# Designing a minibinder for a Jiangella anatolica nucleotide modification associated domain-containing protein

Target sequence: MSCHPSCQHEPIPEPAMSVEDLAEALGHTLPPKKPTLLQETDDSEFGKAASDVFSEAEELLLRKNHDYGSKNISLSPGGPLNGLRVRMWDKMARINNLVDKDVEPSNESLRDSFIDLLNYSAIALMVLDGKWPE

Starting binder sequence: MSIEEEQKEEFRRLARAVIEIAKDDELYKFPVERLRKAIEEGGDLEQQLAILHSELQSLVEDHPGNKEAKEIHEKLEELILAWKEANQ

In silico complex, binder last:
């Protein structure tokens, strides 16, 4: 027990907010201290557009991991990075074909292929950090 | 027949089955071409298994109701595990 002898473990009524609610209120509602000058010029529009794209990719990554797990990447012959580069090559090949055909920018297969590349890169970073599950 | 040659033959059998499922799907044009080259050229089994594993994962995800694709995926995972054991 690392608690100091002055630690207060008296019975306490259950708080009105959970620990998660308290952390959100303290952290989420507090704006960052003044942003740097480099950040002020474009943060409202550019930052939101970029954030929306990463949020979309993250939601898909989490959903696919829930549905399929991590083992397809983890068990890849040659290791997870080899499995990822093989998958990325396929996505680039599909992108190349669609771009060569001048498909509409709203083409779902083109968009999906770029999102998959983004997520394969994110998974690669998790592998490099030792954070991708085996 | 050696263990390696048996595993290469099993790779070809599974790869041909995947090609048969995907051959008419325009989105799989390049993956099918890649698998055909792997079958014809032979080469490094490790990389060929990695390629087939990737294509089959995509196929299972794109066609979740295709029981044949799921069966081939299971057989490929067995082959990969056997290959890993044989190669440490």
């Amino acid at each position: 027990m690392s608690c100091h002898p002055s630690c207060q473990h008296e019975p306490i009524p259950e708080p009105a907010m959970s620990v998660e609610d308290l952390a959100e209120a303290l952290g989420h509602t507090l704006p960052p201290k003044k942003p740097t000058l480099l950040q002020e010029t474009d943060d409202s529009e550019f930052g939101k557009a970029a954030s929306d794209v990463f949020s979309e990719a993250e939601e898909l990554l989490l959903r696919k991991n829930h549905d399929y797990g991590s083992k397809n990447i983890s068990l890849s012959p040659g290791g997870p990075l080899n499995g990822l580069r093989v998958r990325m090559w396929d996505k680039m090949a599909r992108i190349n074909n669609l771009v060569d055909k001048d498909v509409e920018p709203s083409n779902e297969s083109l968009r999906d292929s770029f999102i998959d590349l983004l997520n394969y890169s994110a998974i690669a970073l998790m592998v490099l950090d030792g954070k991708w599950p085996e | 027949m050696s263990i390696e040659e048996e595993q290469k033959e099993e790779f070809r059998r599974l790869a041909r089955a995947v090609i048969e499922i995907a051959k008419d799907d325009e989105l799989y044009k390049f993956p099918v071409e890649r698998l055909r080259k792997a079958i014809e050229e032979g080469g490094d089994l490790e990389q060929q298994l990695a390629i087939l594993h990737s294509e089959l994962q995509s196929l299972v995800e794109d066609h979740p109701g295709n029981k044949e694709a799921k069966e081939i995926h299971e057989k490929l995972e067995e082959l990969i595990l056997a290959w890993k054991e044989a190669n440490q």

All structures and effects on binding here are computed predictions, not measurements.

## Round 1: His73Asn

Does predicted binding rise after the binder mutation His73Asn?

Result: No, it stays about flat, and the starting design remains the reference. His73 hydrogen-bonds to target Asn72, whereas asparagine finds no stable partner. Binder His53 also loses its bond to Asn72 but gains packing on target Pro77. The histidine's bond appears dispensable here.

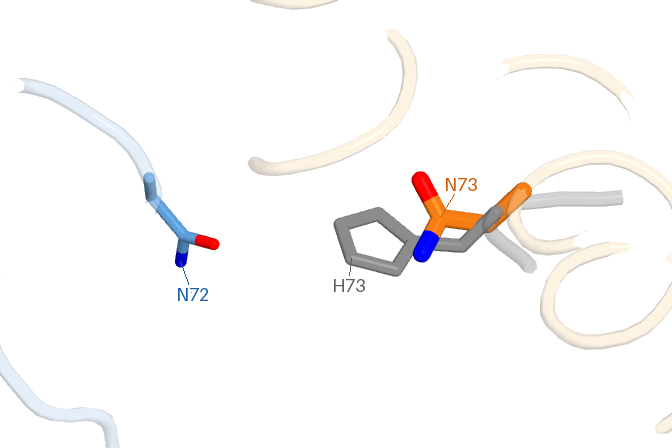
His73Asn beside target Asn72, with the old side chain gray, the new one orange and target residues blue. Each close-up shows one of several predicted models, with close polar atoms joined by dashes; the text goes by what most predictions agree on, which may be fewer bonds.

## Round 2: Gln47Val

Would the binder be expected to bind better or worse after Gln47Val?

Result: Worse, so the mutation is dropped. Gln47, in the binder's third helix, hydrogen-bonds to target Asn82. Valine is shorter, has no polar side-chain group and makes no lasting contact, which probably explains the decline.

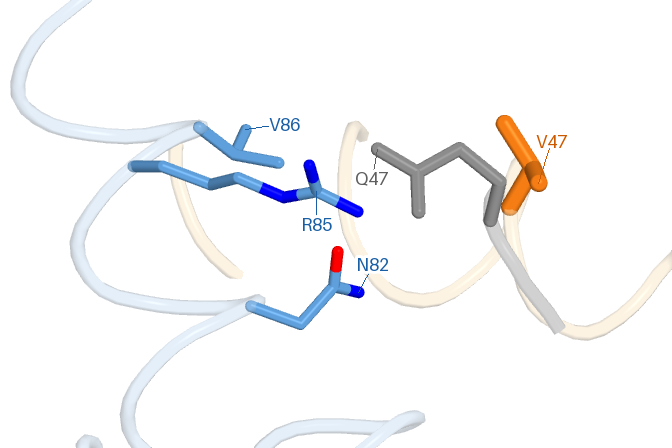
Gln47Val with target Asn82, Arg85 and Val86.

## Round 3: Glu46Asp

What is the predicted verdict on Glu46Asp?

Result: Unfavorable, with weaker modelled binding, so Glu46 stays. Glutamate lies against Pro77 and Gly78 in a target loop, while aspartate only grazes Pro77. The charge is unchanged, so the missing methylene and shorter reach are the likely cause.

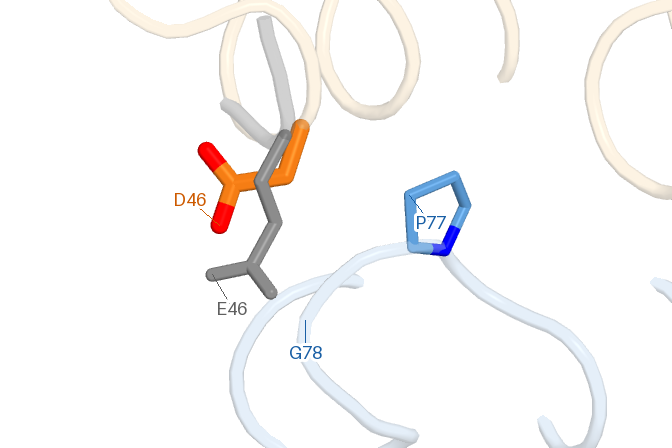
Glu46Asp with target Pro77 and Gly78.

## Round 4: Tyr28Asp

How is Tyr28Asp expected to affect binding?

Result: Negligibly, most likely, and the reference stands. Tyr28, in a binder loop, only brushes target Arg94, and aspartate forms no steady contact despite the complementary charge. Binder Glu26 and Leu27 lose their contacts with target Lys101 and Arg94, respectively, at little apparent cost.

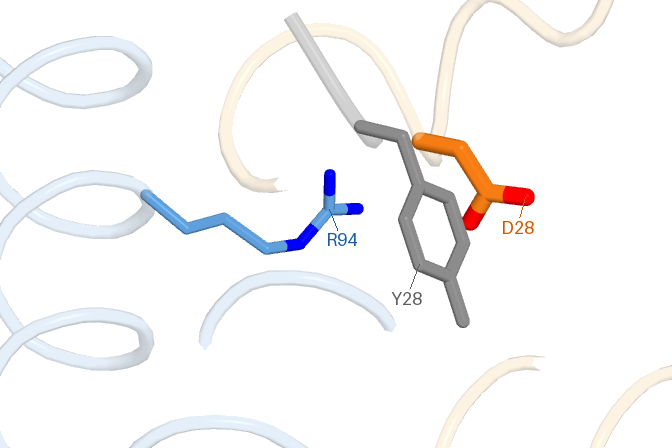
Tyr28Asp near target Arg94.

## Round 5: Gln47Leu

Is the Gln47Leu variant predicted to bind better than, worse than or the same as the reference?

Result: Worse, and it is discarded. Leucine gives up the hydrogen bond to target Asn82 for glancing contact with target Arg85 and Val86. Two hydrophobic replacements now fall short, suggesting that glutamine's polar amide matters.

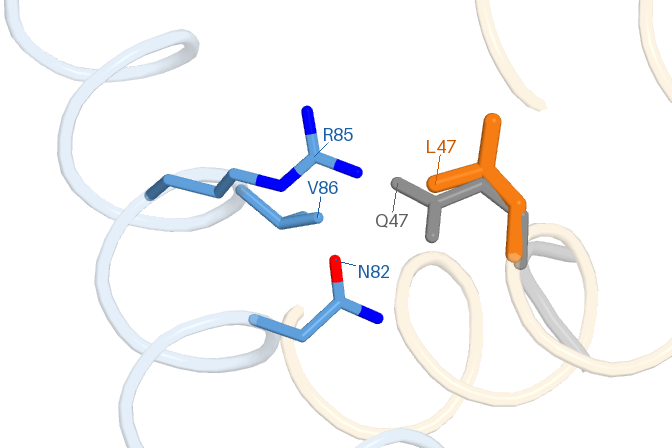
Gln47Leu with target Asn82, Arg85 and Val86.

## Round 6: Phe30Leu

Does modelled binding rise after Phe30Leu?

Result: No, it falls sharply, so Phe30 stays. From the binder's second helix, phenylalanine rests against target Asn97; leucine meets target Ala93 instead. Contacts gained elsewhere do not compensate, and the smaller side chain probably covers this helical surface less well than a broad aromatic ring.

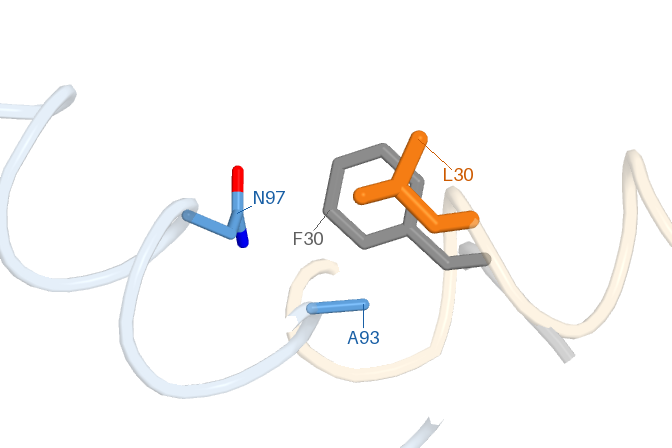
Phe30Leu with target Ala93 and Asn97.

## Round 7: Ile80Pro

Should Ile80Pro make predicted binding better or worse?

Result: Much worse, and it is rejected. Ile80, in the binder's fourth helix, presses against target Pro77. The variant cannot be placed reliably on the target, so its contacts are unknown. Proline plausibly both removes hydrophobic packing and disturbs the helix, since it lacks a backbone amide hydrogen.

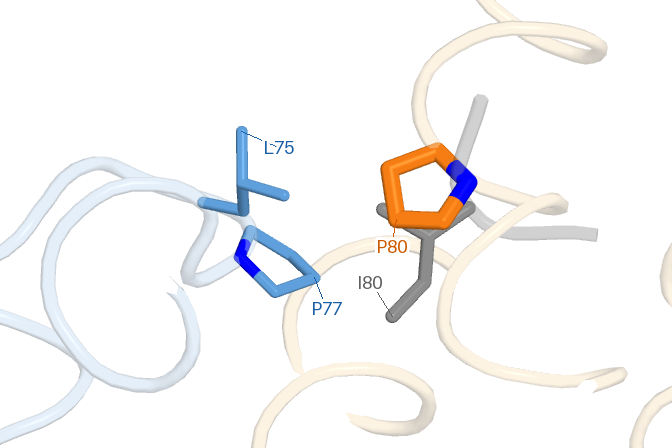
Ile80Pro laid onto the earlier design's pose, with target Leu75 and Pro77.

## Round 8: Lys84Val

What verdict does the prediction give on Lys84Val?

Result: Unfavorable, with weaker binding expected, so Lys84 is retained. Lysine reaches from the binder's fourth helix to hydrogen-bond with the backbone of target Leu75. Valine has neither the length nor the donor group, and it seems to leave this edge of the interface unanchored.

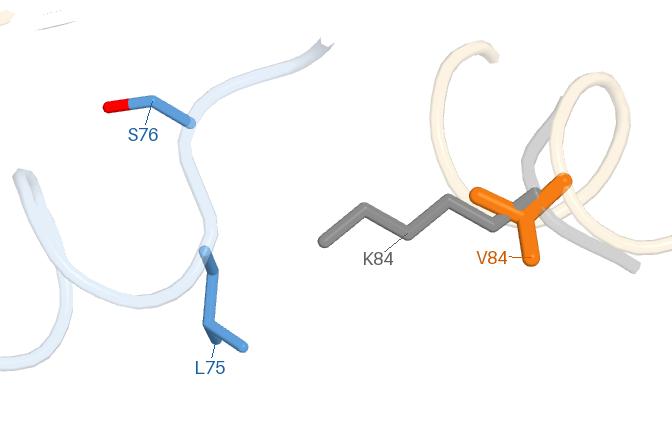
Lys84Val with target Leu75 and Ser76.

## Round 9: Glu55Lys

How would you describe the predicted impact of Glu55Lys on binding?

Result: Negative, most likely, and the reference is unchanged. Glu55, in the binder's third helix, sits near the like-charged target Asp90, and lysine replaces that pairing with packing and a salt bridge. These local gains do not explain the decline. Binder Leu27 and His53 lose hydrogen bonds to target Arg94 and Asn72, respectively, which may contribute.

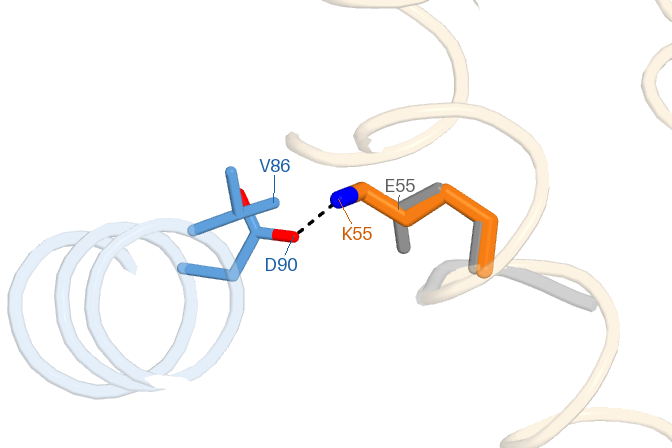
Glu55Lys with target Val86 and Asp90.

## Round 10: Ile80Lys

Compared with the reference, is modelled binding better, worse or the same with Ile80Lys?

Result: Far worse, so Ile80 stays. Again no dependable binding arrangement emerges. Lysine suits helices, so helix disruption alone is unlikely to explain both results at this position. Their common feature is the loss of isoleucine's hydrophobic contact with target Pro77.

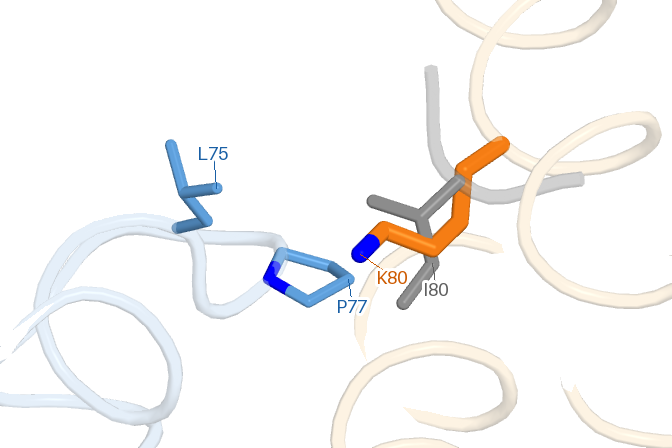
Ile80Lys with target Leu75 and Pro77.

## Round 11: Ala50Phe

Is binding predicted to rise after Ala50Phe?

Result: No, it drops steeply, and the mutation is set aside. Ala50, in the binder's third helix, fits against target Pro77. With phenylalanine the binder's placement becomes uncertain, probably because the ring is too large for a space that holds a methyl group.

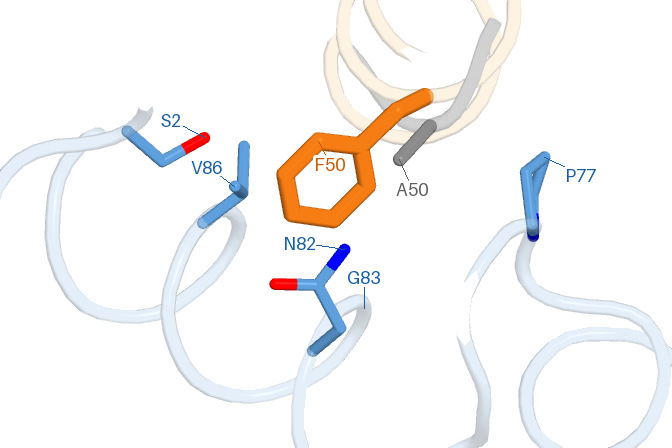
Ala50Phe with nearby target residues, including Pro77, Asn82 and Val86.

## Round 12: His73Lys

Would predicted binding be better or worse after His73Lys?

Result: Better, and this variant becomes the reference. Lysine keeps the hydrogen bond from the fourth helix to target Asn72. Binder Gln57 switches its bond from target Arg87 to Asn72 as binder His53 loses its own, and binder Ser54 gains one to target Asp90. A long, flexible donor may allow a better network, which would fit the lack of gain with the shorter asparagine.

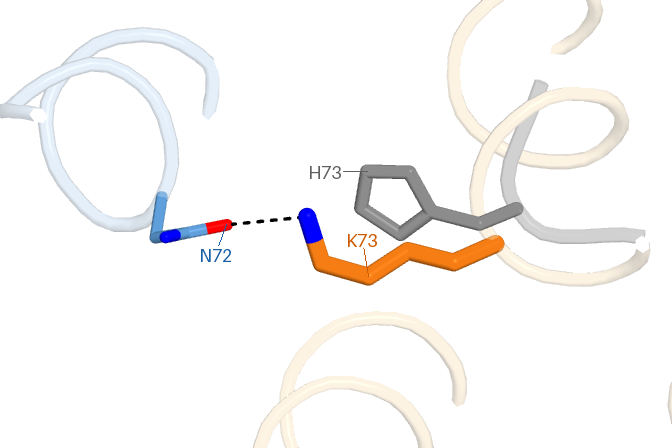
His73Lys beside target Asn72.

## Round 13: Ser58Asp

What is the computed verdict on Ser58Asp?

Result: Favorable, with predicted binding improving, so the reference now carries His73Lys/Ser58Asp. Ser58, in the third helix, scarcely reaches target Lys91 and Arg94. Aspartate forms a salt bridge with Lys91, which apparently outweighs its closeness to the negatively charged target Asp90.

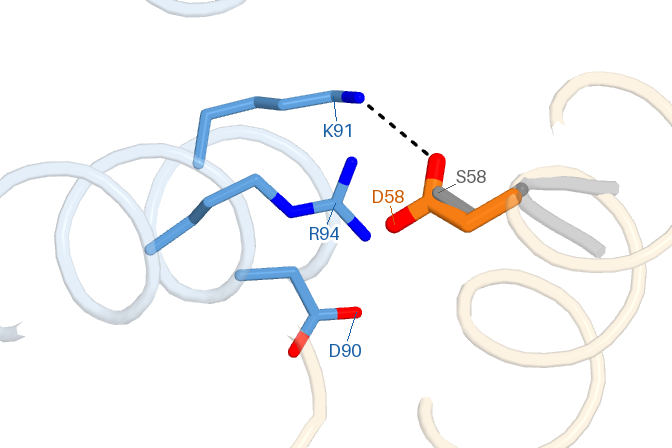
Ser58Asp with target Asp90, Lys91 and Arg94.

## Round 14: Glu55Ala

What impact is Glu55Ala predicted to have on binding?

Result: Positive, most likely, and it joins the reference. Alanine removes a negative charge beside target Asp90 and makes little contact itself. Binder Phe30 shifts from target Asn97 onto Trp89 and Asp90, and binder Pro31 also meets Asp90. Lysine removed the repulsion too, yet fared worse in the earlier background, so small size may matter as well as charge.

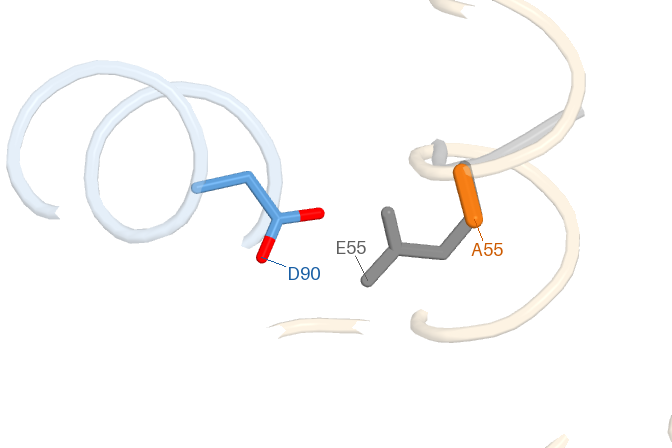
Glu55Ala beside target Asp90.

## Round 15: Lys73Ser

Is the Lys73Ser variant expected to bind better than, worse than or the same as the reference?

Result: Worse, so Lys73 is kept. Serine loses the hydrogen bond to target Asn72, and binder Ala50 no longer rests on target Pro77. Like asparagine, serine appears too short to provide lysine's benefit.

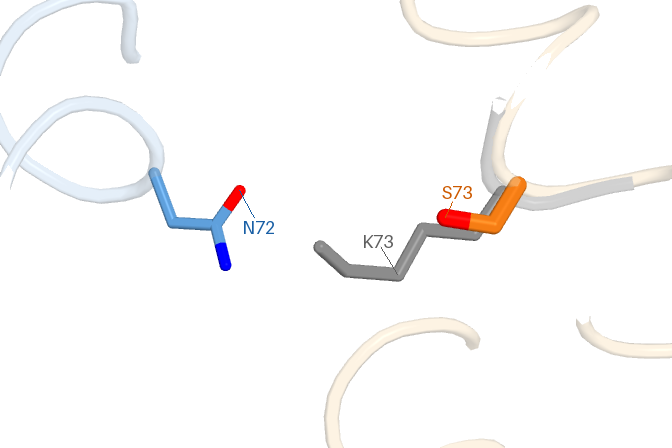
Lys73Ser beside target Asn72.

## Round 16: Leu27Ile

Does computed binding rise after Leu27Ile?

Result: No, it is essentially level, and Leu27 remains. In the binder's loop, leucine lies against target Arg94 and Leu98, while isoleucine keeps only Arg94. Binder Tyr28 loses its contacts with that arginine as binder Asp58 gains a salt bridge to it, so the changes may roughly cancel.

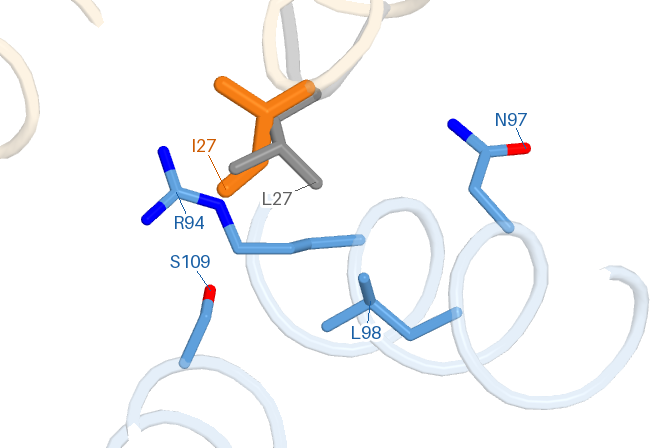
Leu27Ile with target Arg94, Asn97, Leu98 and Ser109.

## Round 17: Leu49Glu

Would the binder be predicted to bind better or worse after Leu49Glu?

Result: Neither; it should be similar, and the reference stands. Both side chains contact target Pro77 from the third helix, glutamate presumably through its methylene groups. Binder Trp83 loses its packing on Pro77, while binder Glu46 gains a hydrogen bond to the backbone of target Gly78. This position seems to tolerate a charge.

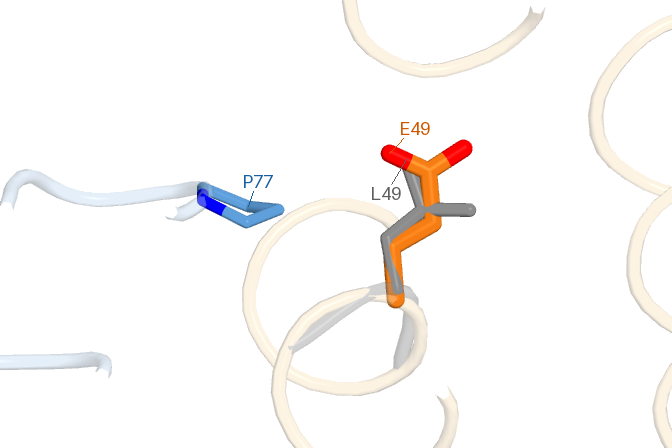
Leu49Glu beside target Pro77.

## The best design

The best design carries Glu55Ala/Ser58Asp/His73Lys. It is predicted to bind far better than the starting design, with a confidently modelled interface.

Final binder sequence: MSIEEEQKEEFRRLARAVIEIAKDDELYKFPVERLRKAIEEGGDLEQQLAILHSALQDLVEDHPGNKEAKEIKEKLEELILAWKEANQ

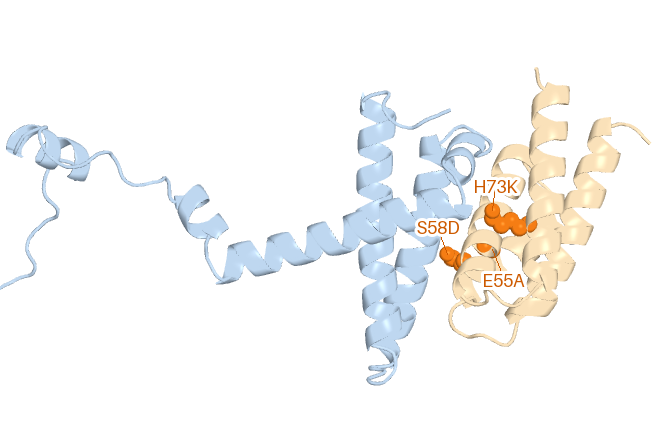
The final complex, with the target pale blue, the binder pale orange and the side chains that differ from the start as orange spheres.

## What this target wants from a binder

Around target Pro77, the predictions favor a close fit: a small residue at binder position 50, hydrophobic isoleucine at 80 and glutamate's reach at 46. Position 49 accepts either leucine or glutamate. Against the target helix bearing Trp89 and Ala93, they favor an aromatic ring at binder position 30, while loop positions 27 and 28 are more forgiving.

They also favor long hydrogen-bonding side chains: binder Gln47 for target Asn82, binder Lys73 for target Asn72 and binder Lys84 for the backbone of target Leu75. In the target's charged patch, they prefer an acid at binder position 58 to pair with Lys91, and a small, neutral residue at 55 beside Asp90.

The changes to avoid, by these predictions, are bulk at binder position 50, proline or lysine at 80, leucine at 30, hydrophobic replacements at 47, shorter side chains at 46, 73 or 84, and lysine at 55, despite the salt bridge it forms.